The binder covered a surface of a LexA family protein from Ralstonia syzygii made up of helical segments and an adjoining loop near the C-terminal end. It was a nanobody of 118 residues, numbered here sequentially along the chain, as is the target. All structures were computed, and every effect on binding was inferred from those models rather than measured.

Target sequence: MNQKSLPLAGERSACPSFTDKQGQYLAFIWAYHLINGRAPAERDMQRFFGVTAPSVHHMVLNLERDGLLRRQAGIARSIELLVDHNCLPVLQPTQTVITSVLRY

Starting nanobody: QVQLVESGGGLVQAGGSLRLSCAASGSTYRMVIAGWYRQAPGKERELVAAIFLVGDFPYYADSVKGRFTISRDNAKNTVYLQMNSLKPEDTAVYYCAAGLYRSRELYWGQGTQVTVSS

Each design carried mutations in the nanobody and was compared with the template, the best design up to that point.

When F52Y+L106F was introduced into the starting nanobody, predicted binding was greatly weakened. F52 in CDR2 had nestled among target F28, A31, Y32, F48 and L91, and L106 in CDR3 had lain against target L34 and I35. Either larger side chain may have crowded its hydrophobic site, but the model gave no reliable placement to settle this.

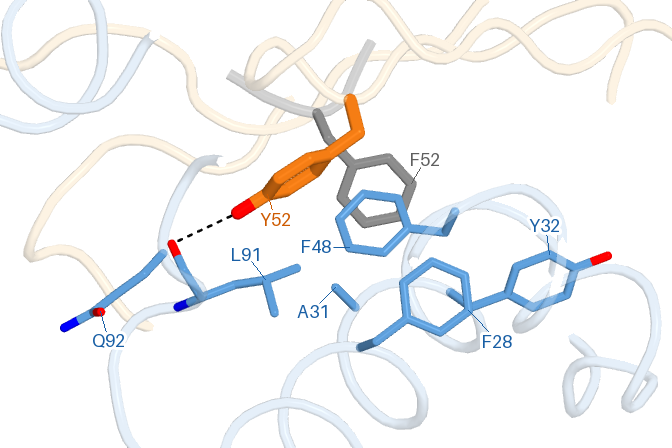
F52Y beside target F28, A31, Y32, F48 and L91, with the old side chain gray, the new one orange and target residues blue. Throughout, dashed lines are the polar contacts of just the one model drawn; the description keeps to bonds found in a majority of the models.

F57V in CDR2 seemed to help predicted binding, and this design became the template. The phenylalanine had touched target R47 and F48, whereas valine kept F48, and the binder's Y59 gained a hydrogen bond to the backbone of target D44. The smaller side chain may have let this stretch settle closer.

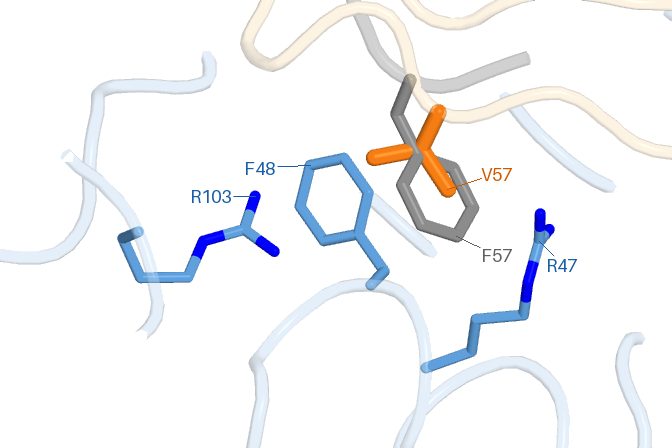
F57V beside target R47 and F48.

Upon S103V+R104P in CDR3, the complex was predicted to form more readily, and both mutations were carried forward. Position 103 remained peripheral, proline took over arginine's contact with target H85, and the binder's Y101 gained a hydrogen bond to the backbone of target L88. The loop may have been better seated, though neither mutation could be credited alone.

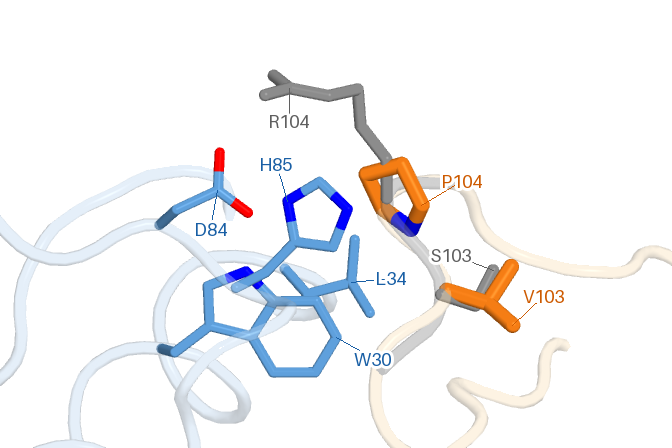
S103V+R104P beside target W30, L34 and H85.

Predicted affinity after A97Y stood far below that of the template. This alanine at the base of CDR3 had only grazed target I35, and the mutant could not be placed reliably. There was probably too little room for an aromatic ring.

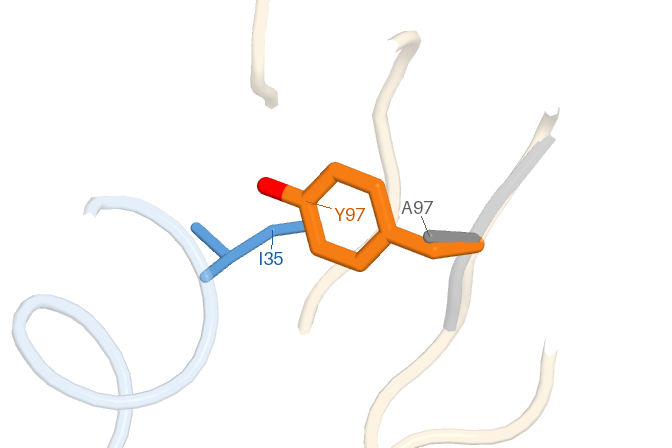
A97Y beside target I35, with the variant laid onto the earlier design's pose.

Against the template, R102S was computed to be about equivalent. The CDR3 arginine had hydrogen-bonded to the backbone of target N86 and L88, while serine only brushed target W30, H85 and N86. Those bonds apparently added little, perhaps because water competes for exposed polar groups.

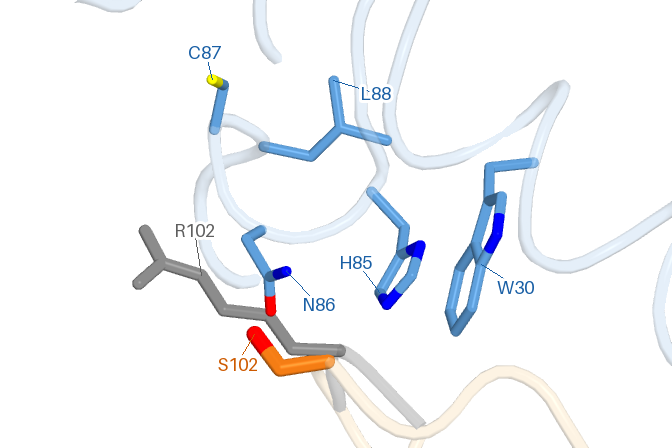
R102S beside target W30, H85, N86 and L88.

Adding I33V+G55N was expected to make binding tighter, and this design became the template. In CDR1, valine kept the contact with target I35 but gave up A31. In CDR2, where glycine had made no lasting contact, asparagine lay against target F48 and hydrogen-bonded to its backbone, and the binder's V54 also reached F48. These additions offered a plausible explanation, although the two mutations were not separated.

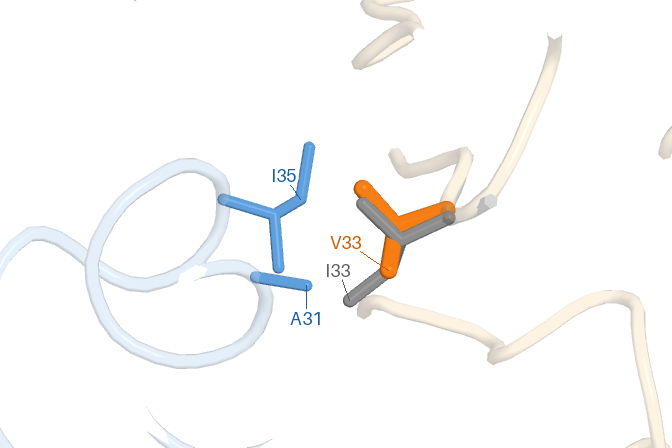
I33V beside target A31 and I35.

When P104G was introduced, predicted binding was essentially unchanged, and proline was kept. Glycine only skimmed target H85, and the bond from the binder's Y101 to target L88 disappeared. Neither that bond nor proline's rigidity therefore seemed necessary.

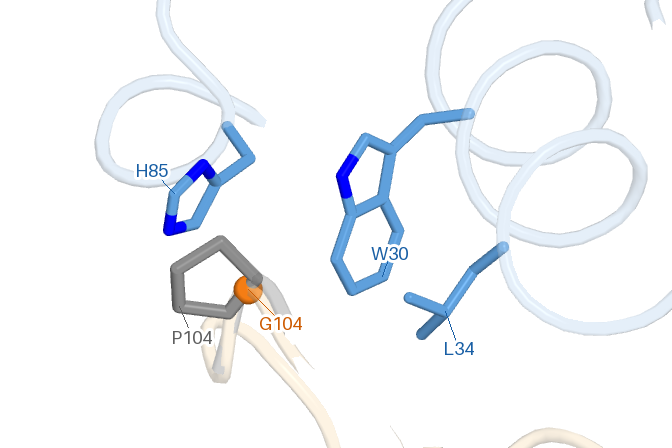
P104G beside target W30, L34 and H85.

P58W+P104L seemed to hurt predicted binding severely. Tryptophan in CDR2 kept the backbone hydrogen bond to target R47 and also leaned on that residue, while leucine still met target H85. Contacts appeared elsewhere, but the binder's V54 lost target P93, and its Y101 lost target P89 and the bond to L88. The added bulk may have disturbed the fit along the target loop.

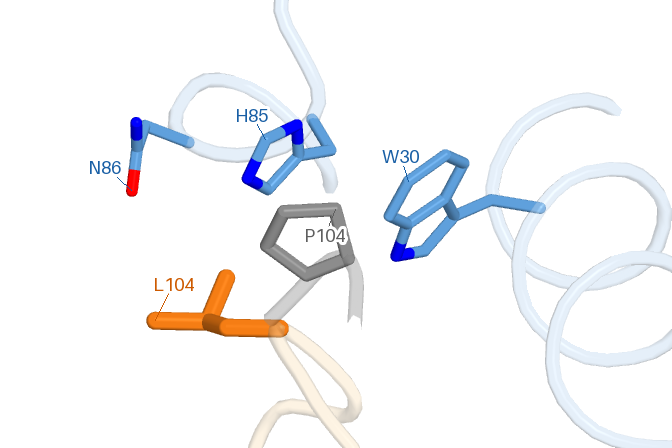
P104L beside target W30, H85 and N86, with the old binder laid onto the new pose.

Upon N55I+L100W, the modelled complex formed far less readily. Isoleucine touched target F48, Q92 and P93 but could not keep asparagine's hydrogen bond, and tryptophan in CDR3 lost leucine's faint contact with target W30. The whole binder shifted, parting its L47 from target N36, F52 from target Y32 and V54 from target F48. Either the missing bond or the large ring could have been responsible.

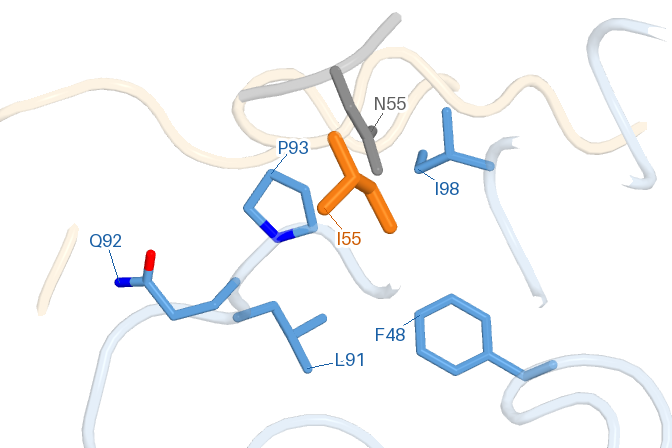
N55I beside target F48, L91, Q92 and P93, with the old binder laid onto the new pose.

Predicted affinity after V33L+R102L stood below that of the template. L33 touched target A31 as well as I35, while L102 kept target N86 but lost H85 and the hydrogen bonds. Since serine had also lost those bonds without penalty, crowding at 33 or a greasy side chain at polar site 102 seemed likelier causes.

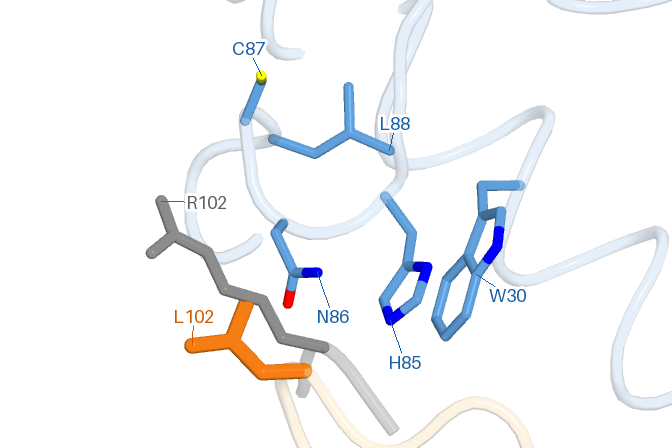
R102L beside target H85, N86 and L88.

Compared with the template, L53M+V103S was computed to be equivalent and was not adopted. Position 53 in CDR2 had no steady contact with either side chain, and position 103 stayed at the fringe of target W30 and L34. With both V103 and P104 seemingly replaceable, their earlier gain may have come from removing the binder's R104.

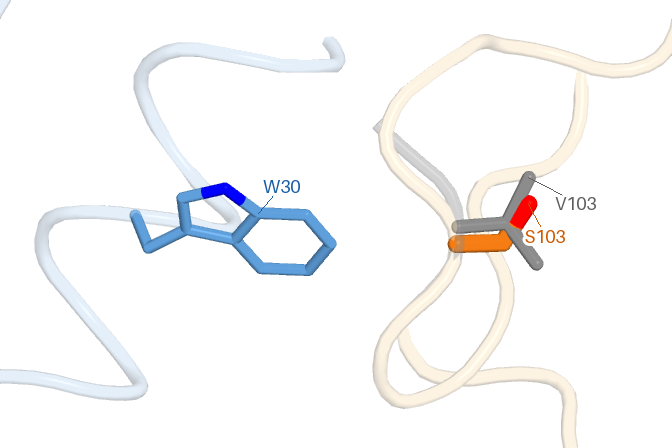
V103S beside target W30.

Adding Y101N was expected to make binding no different. Tyrosine had rested on target P89 and V90 and bonded to the backbone of L88, all of which asparagine only brushed. The binder's V32 gained a contact with target L91, possibly offsetting the loss.

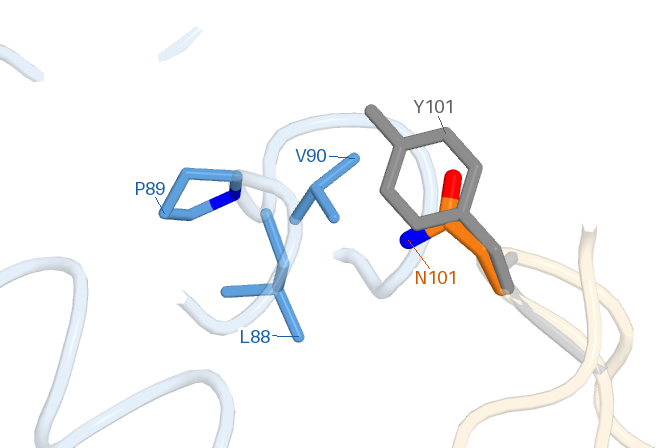
Y101N beside target L88, P89 and V90.

When Y59L+Y101R was introduced, predicted binding was left essentially unchanged. Y59 in CDR2 had touched target F28, Y32, D44 and R47 and bonded to the D44 backbone, yet leucine retained only Y32, and R101 only target V90. The binder's F52 also lost target L91, and P58 its bond to target R47. The contacts did not explain why so much loss was tolerated.

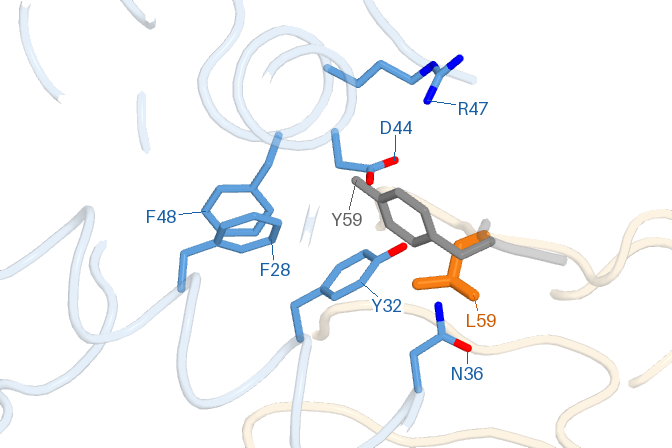
Y59L beside target F28, Y32, D44 and R47.

L100V+Y101S seemed not to matter for predicted binding. Valine, like leucine, only grazed target W30, and serine gave up tyrosine's hydrogen bond and close fit against target P89 and V90. This part of CDR3 again appeared to contribute little.

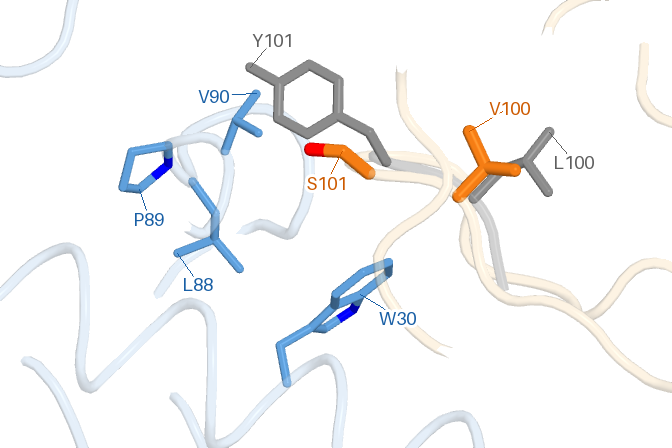
L100V+Y101S beside target W30, L88, P89 and V90.

Upon F52A, the complex was predicted to form less readily. Alanine kept target F48 but lost F28, A31, Y32 and L91, and the binder's Y59 no longer bonded to target D44. Although the binder's V33 reached target A31, a methyl group presumably left the hydrophobic pocket underfilled.

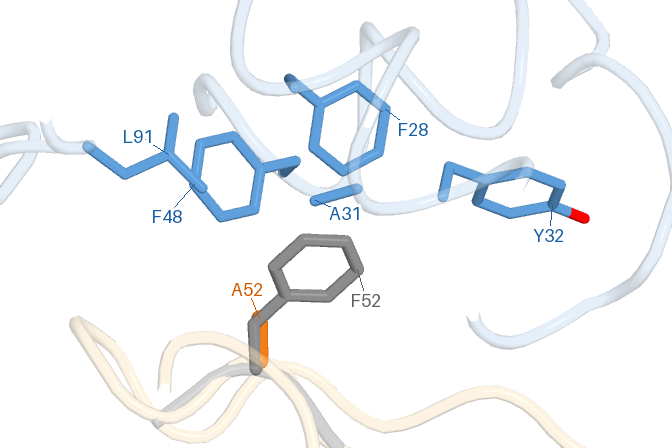
F52A beside target F28, A31, Y32, F48 and L91.

Predicted affinity after R102H stood level with that of the template. Histidine still touched target N86 and bonded to the L88 backbone, while the binder's Y101 lost its hold on target L88 and P89, and its V32 gained target L91. Arginine's full positive charge was apparently unnecessary.

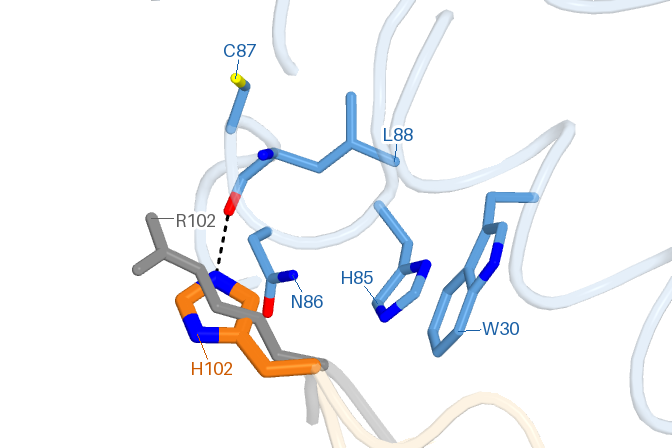
R102H beside target H85, N86 and L88.

Against the template, G35L+L106T was computed to be far worse. Leucine in CDR1 pressed against target I35, which glycine had only grazed, while threonine lost I35 and scarcely reached target L34. The binder's L47 and F52 picked up target I35 but lost target N36 and Y32, respectively, and its Y59 lost target F28. Crowding at 35, lost hydrophobic cover at 106, or both may have unseated the interface.

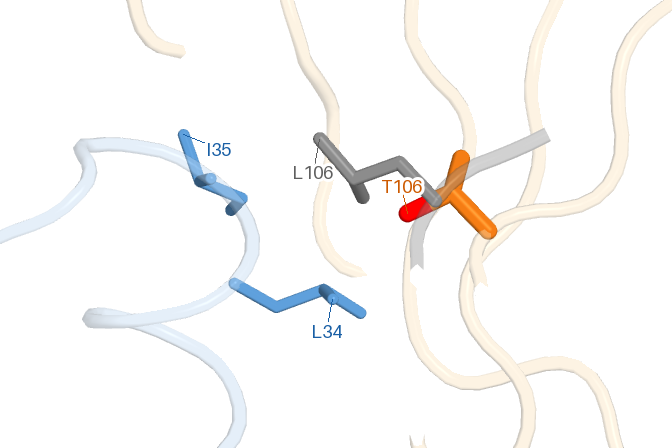
L106T beside target L34 and I35.

Adding P58A+R102Q was expected to leave binding no different. Alanine preserved the bond to target R47, as befits an interaction made through the binder's backbone. Glutamine kept its contact and hydrogen bond with target N86 while losing H85 and L88, consistent with a site that accepted varied polar residues.

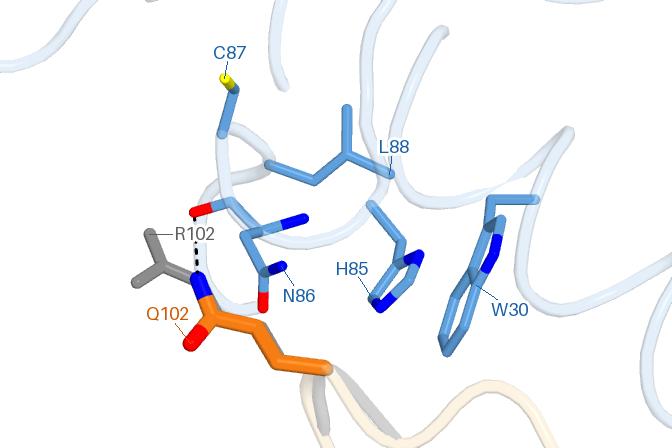
R102Q beside target H85, N86 and L88.

The best design overall carried I33V+G55N+F57V+S103V+R104P. It had a confidently modelled interface and was predicted to bind far better than the starting nanobody.

Final nanobody: QVQLVESGGGLVQAGGSLRLSCAASGSTYRMVVAGWYRQAPGKERELVAAIFLVNDVPYYADSVKGRFTISRDNAKNTVYLQMNSLKPEDTAVYYCAAGLYRVPELYWGQGTQVTVSS

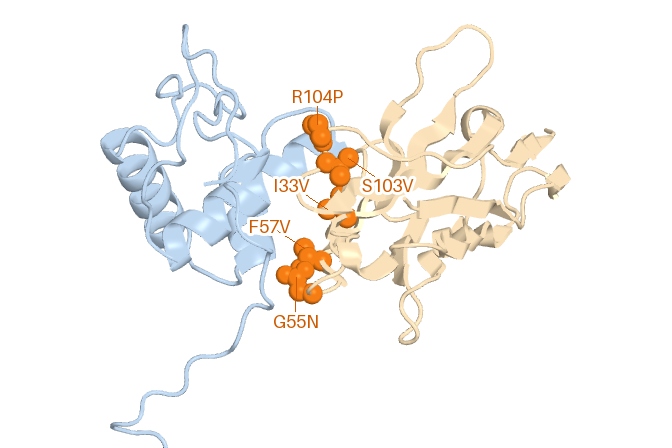
The whole final complex, with the target pale blue, the binder pale orange and side chains that differ from the start as orange spheres.

The predictions favored a close hydrophobic fit at two sites. One was the pocket of target F28, A31, Y32, F48 and L91, filled by the binder's F52. The other centered on target I35, surrounded by the binder's V33, Y37, A50 and L106, although Y37 and A50 were never varied. Beside target F48, the preferred designs had a compact valine at 57 and an asparagine at 55 able to bond to the backbone. Position 102 accepted several polar side chains, 104 accepted proline or glycine, and 59, 101 and 103 were tolerant.

The clearest changes to avoid were shrinking F52 to alanine and placing a bulky ring at 97. Larger side chains at 33, 35, 52, 58, 100 and 104, replacement of N55 or L106, and leucine at 102 also appeared in poorer designs, but only in pairs, so each remained a suspect rather than an established cause. Overall, the models favored filling the aromatic pocket and leaving room for target I35 over adding bulk to gain contacts.